The target is a DUF1934 domain-containing protein from Brevibacillus.

Target sequence: MQNVTIQLVITHTADRQTERTELRYPGRAANRENGWYFSYTEQVEGIGEVGTILKIALSEVTLLRQGKLQMKQVFAKGKSSECHYVSPHGRFRMETYTRMLRIEREEERPAAIRTQYQLWLDGQYLGEYELDVRIDWE

Starting binder sequence: DDFRRFLYRRSLRRFFSRLGKRLYEEYGIRLRLSFDEDDDRVSVYVNGVRYTLVRFFRLIFYFQ

This is the structural model for those sequences.
């Protein structure tokens, strides 16, 4: 396992308004047969620590949260994924539709991701999202 | 256009009704959804405190 710094920028647009969130976490990286795995601990206000895994495969990215927030999002261009999102405020059926996914690699290691997607919870459209991830290899 | 907006508003009212019930039963939190007549924007009131839709979704679903 190798130490990395994971930088995330989430942009959410709904009701003609946009919010941008920047996050930065220390993490660990491991190469496996089916892709690179990155693990980090999120600090979520009101919840505490949430364990998170980001898996980067050839043309697919999986984001998994475990603990008081439970979810699994799969990003793959032109595809929908569905999971149960569990939070302190309830359990929701979450759908993610990926409009765009770009994975940038340097020396055959992931360096950056950009994905644009739509979210629904229990059939309610939440808006347009963009997730930008940068992996700083140490 | 107007019909899509109508369906969107109806969808939001249904979603917020279900979420509001859960939050009230679990935490005593009162939610109210409001649509501005002039600019057609959505406001979410949480125990009387006003939030935009994007801010509310960020707070309730922890996408940070």
């Amino acid at each position: 396992m190798q130490n990395v710094t994971i930088q995330l920028v989430i942009t959410h647009t709904a009701d003609r308004q946009t919010e941008r969130t920047e996050l930065r976490y220390p993490g660990r990286a491991a190469n496996r047969e089916n892709g690179w795995y990155f693990s980090y601990t999120e600090q979520v206000e009101g919840i505490g620590e949430v364990g998170t895994i980001l898996k980067i495969a050839l043309s697919e990215v999986t984001l998994l949260r475990q603990g008081k927030l439970q979810m699994k999002q799969v990003f793959a261009k032109g595809k929908s994924s569905e999971c149960h999102y569990v939070s302190p405020h309830g359990r929701f059926r979450m759908e993610t539709y990926t409009r765009m996914l770009r994975i940038e690699r340097e020396e055959e290691r992931p360096a950056a991701i950009r994905t644009q997607y739509q979210l629904w919870l229990d059939g309610q459209y939440l808006g347009e999202y963009e997730l930008d991830v940068r992996i700083d290899w140490e | 256009d107007d019909f899509r907006r109508f369906l969107y508003r109806r969808s939001l009212r249904r979603f917020f009704s279900r979420l509001g019930k859960r939050l009230y039963e679990e935490y005593g939190i009162r939610l109210r959804l409001s649509f501005d007549e002039d600019d057609d924007r959505v406001s979410v009131y949480v125990n009387g405190v006003r939030y935009t839709l994007v801010r509310f979704f960020r707070l309730i679903f922890y996408f940070q």

All structures and binding outcomes described here are computed predictions, not measurements.

The first trial makes three swaps in the binder: S11M, Y62P and Q64L. Ser11 hydrogen-bonds to the target's Gln124, Tyr62 lies against its Val44, Ile47 and Leu69, and Gln64 only grazes the surface. The combination is predicted to strengthen binding and becomes the running best. Leu64 settles among the target's Met71, Tyr85, Met94, Leu119, Leu121 and Tyr129. Pro62 meets Val44 and bonds to Tyr85 through its backbone, while Met11 makes little contact. Filling a hydrophobic pocket is a plausible reason, though no swap is tested alone.

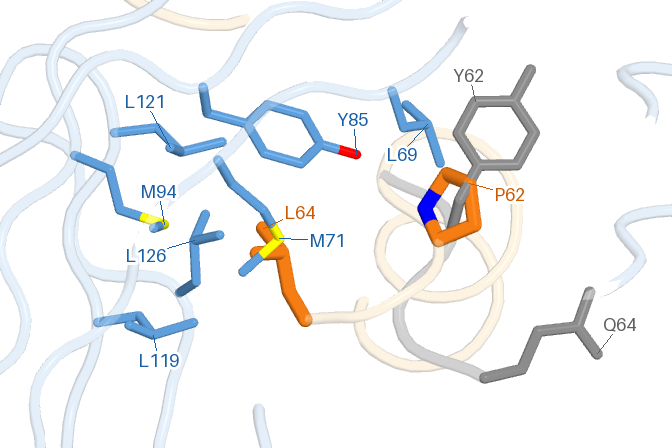
Q64L and Y62P near target Met71, Tyr85, Met94 and Leu119, with the old binder laid onto the new pose, old side chains gray, new ones orange and target residues blue. The close-ups each come from a single predicted structure, whose polar contacts are dashed; some don't hold up in repeat predictions, and the text doesn't count them.

Trial 2 applies E26K and R55I to the running best, where Glu26 skims the target's Pro88 and Arg55 its Glu19. Predicted binding weakens sharply. Lys26 bonds to the Pro88 backbone, but the binder's Tyr27 stops doing so. Ile55 may also be a poor neighbor for an acid that arginine could attract.

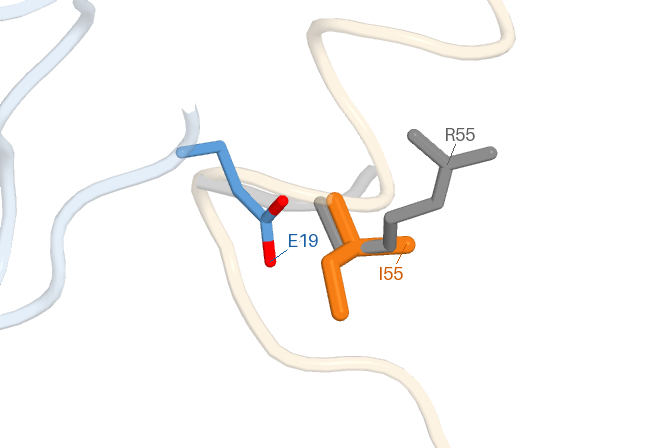
R55I beside target Glu19.

Trial 3 combines L19S, D39L and I60S. Leu19 lightly touches the target's His89 and Phe92, Asp39 bonds through its backbone to target Arg16, and Ile60 rests on His89. Together they are predicted to weaken binding greatly. Ser19 finds a hydrogen bond to target Asp122, but Leu39 loses the Arg16 bond and Ser60 has no lasting contact. The new bond probably cannot repay those losses.

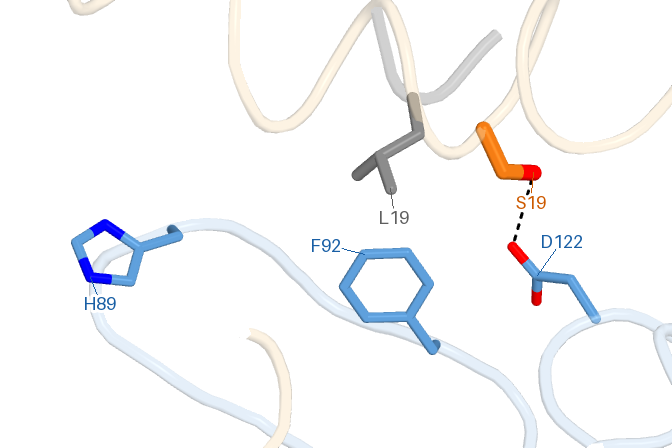
L19S with target His89, Phe92 and Asp122.

In trial 4, F15W replaces a ring on the binder's first helix that lies against the target's Phe92 and Gln124. The prediction is much weaker binding. Trp15 keeps Gln124 and bonds to the backbone of target Leu121, yet loses Phe92. This lone swap suggests that phenylalanine's fit against the aromatic neighbor matters more than an added hydrogen bond.

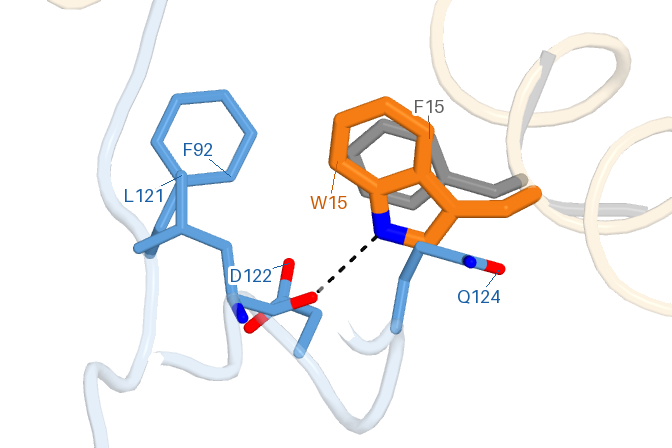
F15W among target Phe92, Leu121 and Gln124.

Trial 5 makes F57H and R58E in the second helix. Phe57 contacts the target's His12 and Leu126, and Arg58 its His12 and Glu19. Binding is predicted to be far weaker. Both new residues keep those partners, and Glu58 hydrogen-bonds to His12. However, it puts negative charge beside Glu19, and histidine is a more polar partner for Leu126, so either could be costly.

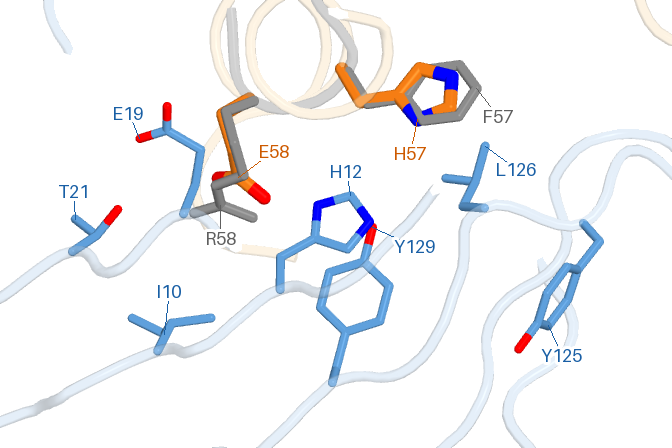
F57H and R58E near target His12, Glu19 and Leu126.

Trial 6 brings M11L, F15H and D39M. Met11 brushes the target's Gly123 and Gln124, Phe15 sits on its Phe92 and Gln124, and Asp39 has its backbone bond to target Arg16. The set is predicted to weaken binding substantially. Leu11 remains peripheral, His15 meets Gly123 and Gln124 but not Phe92, and Met39 loses the bond. Both losses echo earlier trials, and either may contribute.

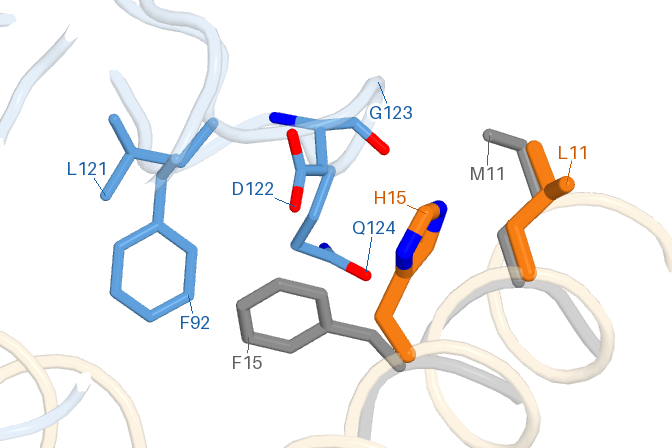
F15H and M11L near target Phe92, Gly123 and Gln124.

R22L and F61L make up trial 7. Arg22 leans on the target's Phe92, and Phe61 nestles against its Tyr85, Phe92 and Leu121. Predicted binding weakens. Leu22 merely grazes target His89, while Leu61 retains the old ring's partners. The shorter residue at 22 and the smaller one at 61 may cover this aromatic patch less fully.

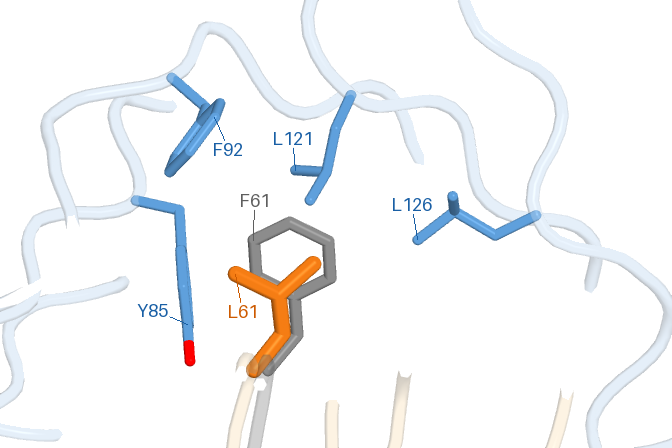
F61L against target Tyr85, Phe92 and Leu121.

Trial 8 introduces L53F and R55Y, where Leu53 rests on the target's Asp15 and Arg55 just reaches its Glu19. This pair is predicted to weaken binding. Phe53 turns to target Ala14 and Leu126, and Tyr55 lies against Glu19. The binder's Phe57 and Arg58 both lose target His12, suggesting that the added rings disturb the helix's seating.

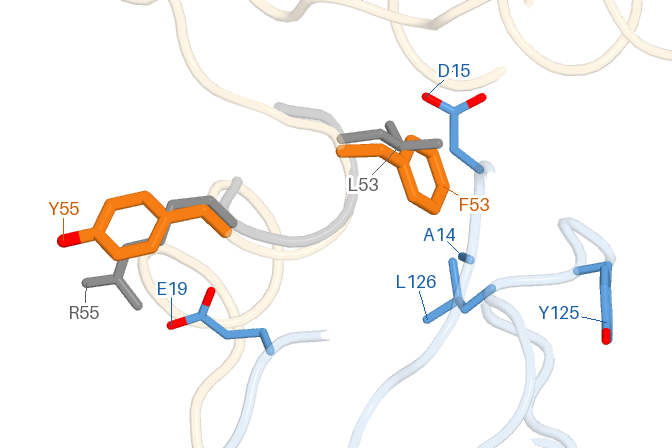
L53F and R55Y near target Ala14, Asp15, Glu19 and Leu126.

Trial 9 tests Y27T, V54D and F63D. Tyr27 bonds to the target's Pro88 backbone, Val54 sits among its His12, Ala14, Gln17 and Glu19, and Phe63 spans its Glu42, Val44, Val50, Arg65 and Leu69. A large weakening of binding is predicted. Asp63 forms a salt bridge with Arg65, but Thr27 loses contact and Asp54 lands near target Asp15. Repulsion there could explain why the binder's Asp39 and Val42 lose their backbone bonds to target Arg16 and Asp15.

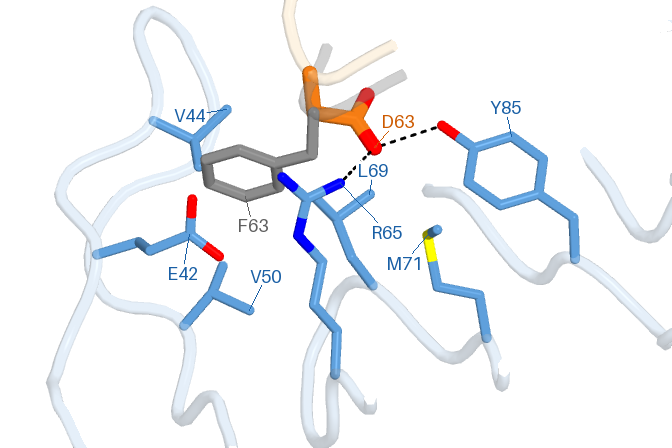
F63D among target Glu42, Arg65, Leu69 and Tyr85.

Trial 10 makes V54M, F61M and F63L, replacing the valine beside the target's Ala14 and Gln17, the ring on its Tyr85 and Phe92, and the ring by its Glu42 and Arg65. Modelled binding is much weaker, and the binder shifts position. Met54 reaches target Ile10, Arg20 and Thr21, Met61 meets His89 and Phe92, and Leu63 moves to Tyr85, Leu119 and Leu121. Preserving hydrophobicity without shape seems insufficient, though the shift obscures individual effects.

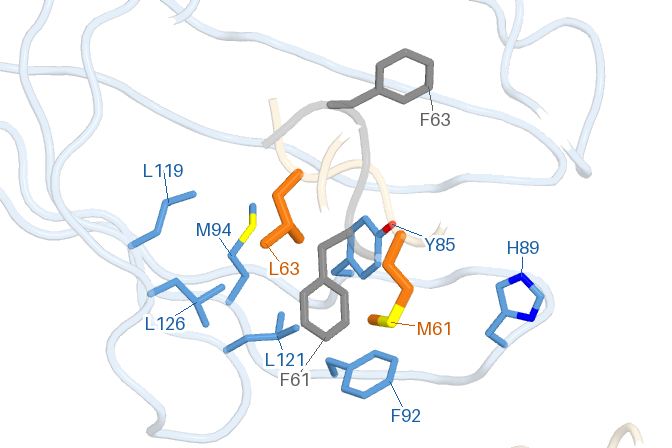
F61M and F63L near target Tyr85, His89, Phe92 and Leu119.

Trial 11 combines F15I, F57Y and R58Q. The old residues touch the target's Phe92 and Gln124, His12 and Leu126, and His12 and Glu19, respectively. These swaps are predicted to weaken binding greatly. The binder cannot be placed reliably, so there are no trustworthy contacts to explain why.

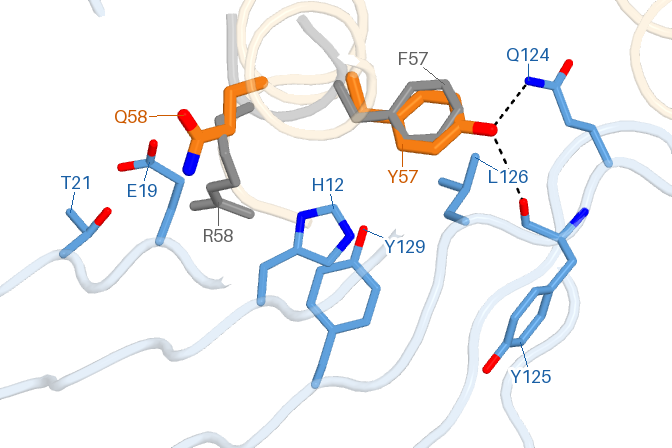
F57Y and R58Q with target His12, Glu19 and Leu126.

In trial 12 the swaps are L19F, V42F and F57L. Leu19 skims the target's His89 and Phe92, Val42 holds its Asp15, and Phe57 covers its His12 and Leu126. Weaker binding is predicted. Phe19 makes fuller contact and the other two keep their partners, while the binder's Phe63 loses its backbone bond to target Arg65. The contacts offer no clear cause.

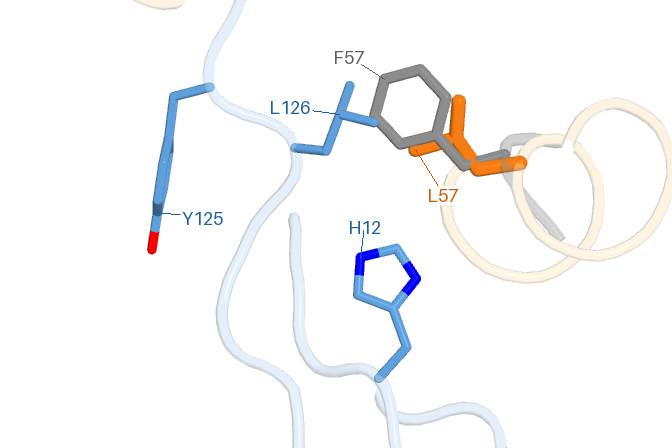
F57L beside target His12 and Leu126.

Trial 13 makes only V54L, at the valine lying against the target's His12, Ala14, Gln17 and Glu19. This is predicted to weaken binding sharply. Leu54 keeps all those neighbors and adds target Thr18, so lost contacts are not the explanation. The site probably favors valine's compact shape, consistent with the aspartate and methionine trials.

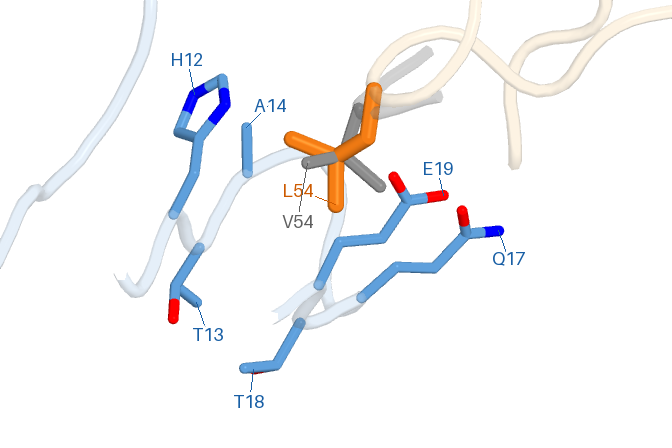
V54L against target His12, Ala14, Gln17, Thr18 and Glu19.

Trial 14 tries F63N. The old ring spreads from the target's Glu42 and Arg65 to its Val44, Val50 and Leu69. The swap is predicted to strengthen binding, giving a new running best. Asn63 hydrogen-bonds to Glu42 and keeps the backbone bond to Arg65, while the binder's Pro62 gains target Ile47 and Leu64 bonds through its backbone to target Tyr117. A neutral amide likely suits this partly charged spot because it can donate a hydrogen bond to Glu42, which the aspartate and leucine side chains tried earlier cannot.

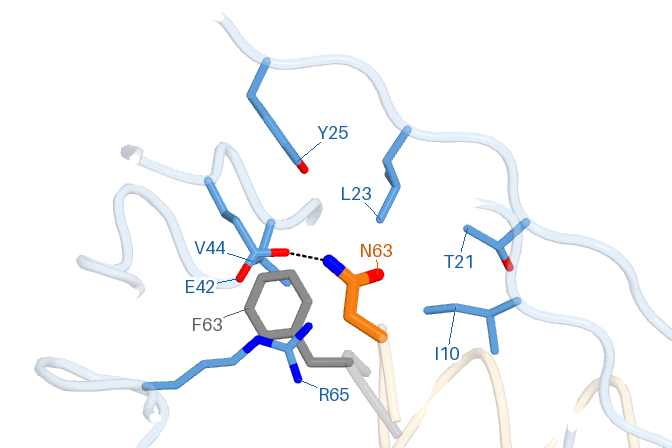
F63N near target Glu42, Val44 and Arg65.

Trial 15 pairs M11S with R58K. Met11 scarcely meets the target's Gly123 and Gln124, while Arg58 now forms a salt bridge with its Glu19 and bonds to its Thr21. Predicted binding strengthens, and both swaps join the running best. Ser11 restores the original hydrogen bond to Gln124. Lys58 keeps the salt bridge, as glutamate and glutamine could not, and bonds to the target's Arg20 backbone. Either swap could supply the gain.

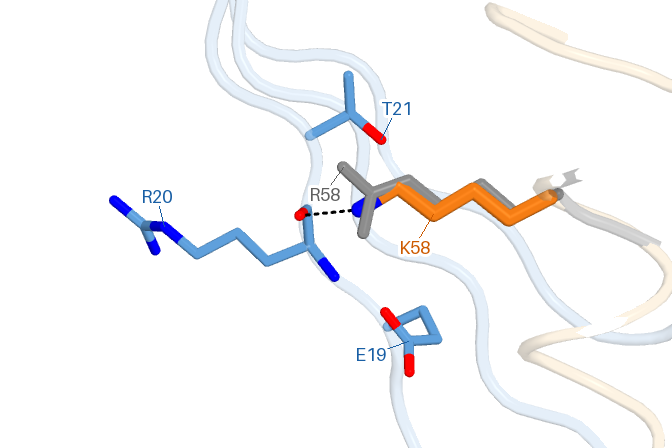
R58K beside target Glu19, Arg20 and Thr21.

Trial 16 makes S17E and L23W. Ser17 has no persistent target contact, and Leu23 rests on the target's His89. The pair is predicted to weaken binding. Glu17 stays off the interface, while Trp23 keeps His89 and adds a bond to its backbone. These contacts do not explain the decline.

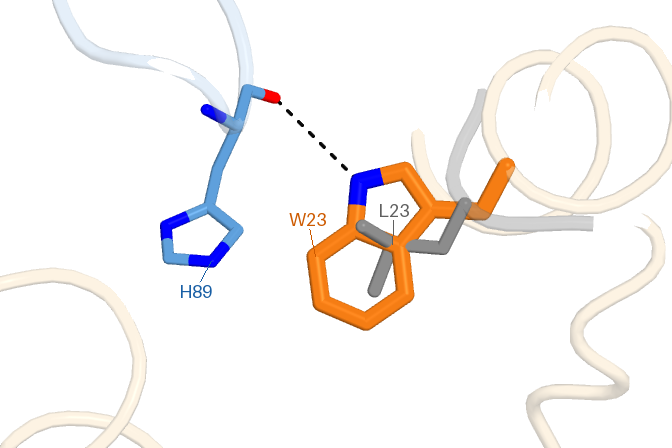
L23W beside target His89.

The overall best is the design from trial 15, predicted to bind far more strongly than the start, with a confidently modelled interface. It carries R58K, Y62P, F63N and Q64L, with position 11 back to serine.

Final binder sequence: DDFRRFLYRRSLRRFFSRLGKRLYEEYGIRLRLSFDEDDDRVSVYVNGVRYTLVRFFKLIFPNL

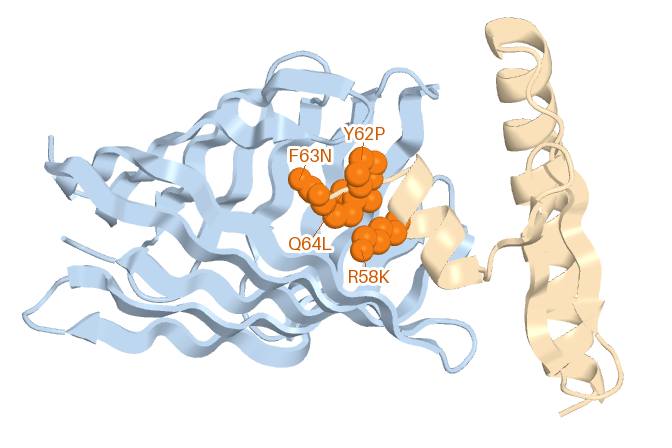
The whole final complex, with the target pale blue, the binder pale orange and side chains that differ from the start as orange spheres.

The predictions favor a binder with closely fitted hydrophobic side chains: Phe15 and Phe61 on the target's Phe92 and Leu121, Phe57 on its His12 and Leu126, compact Val54 by its Ala14, Pro62 on its Val44 and Ile47, and Leu64 among its Tyr85, Met94 and Leu119. Around these, they favor matched polar partners: Ser11 for target Gln124, positive residues at 55 and 58 for target Glu19, and neutral Asn63 for target Glu42. The binder's backbone bonds from residues 39 to 42 to target Asp15 and Arg16 also appear worth preserving, as do the contacts of Leu23, Tyr27 and Ile60 with target Pro88 and His89.

The evidence is clearest at binder positions 15, 54 and 63, where swaps were tested alone. The predictions argue against enlarging Phe15 or Val54 and, less directly, against placing acids near the target's Asp15 or Glu19 or giving up established packing for a new hydrogen bond on the Phe92 patch.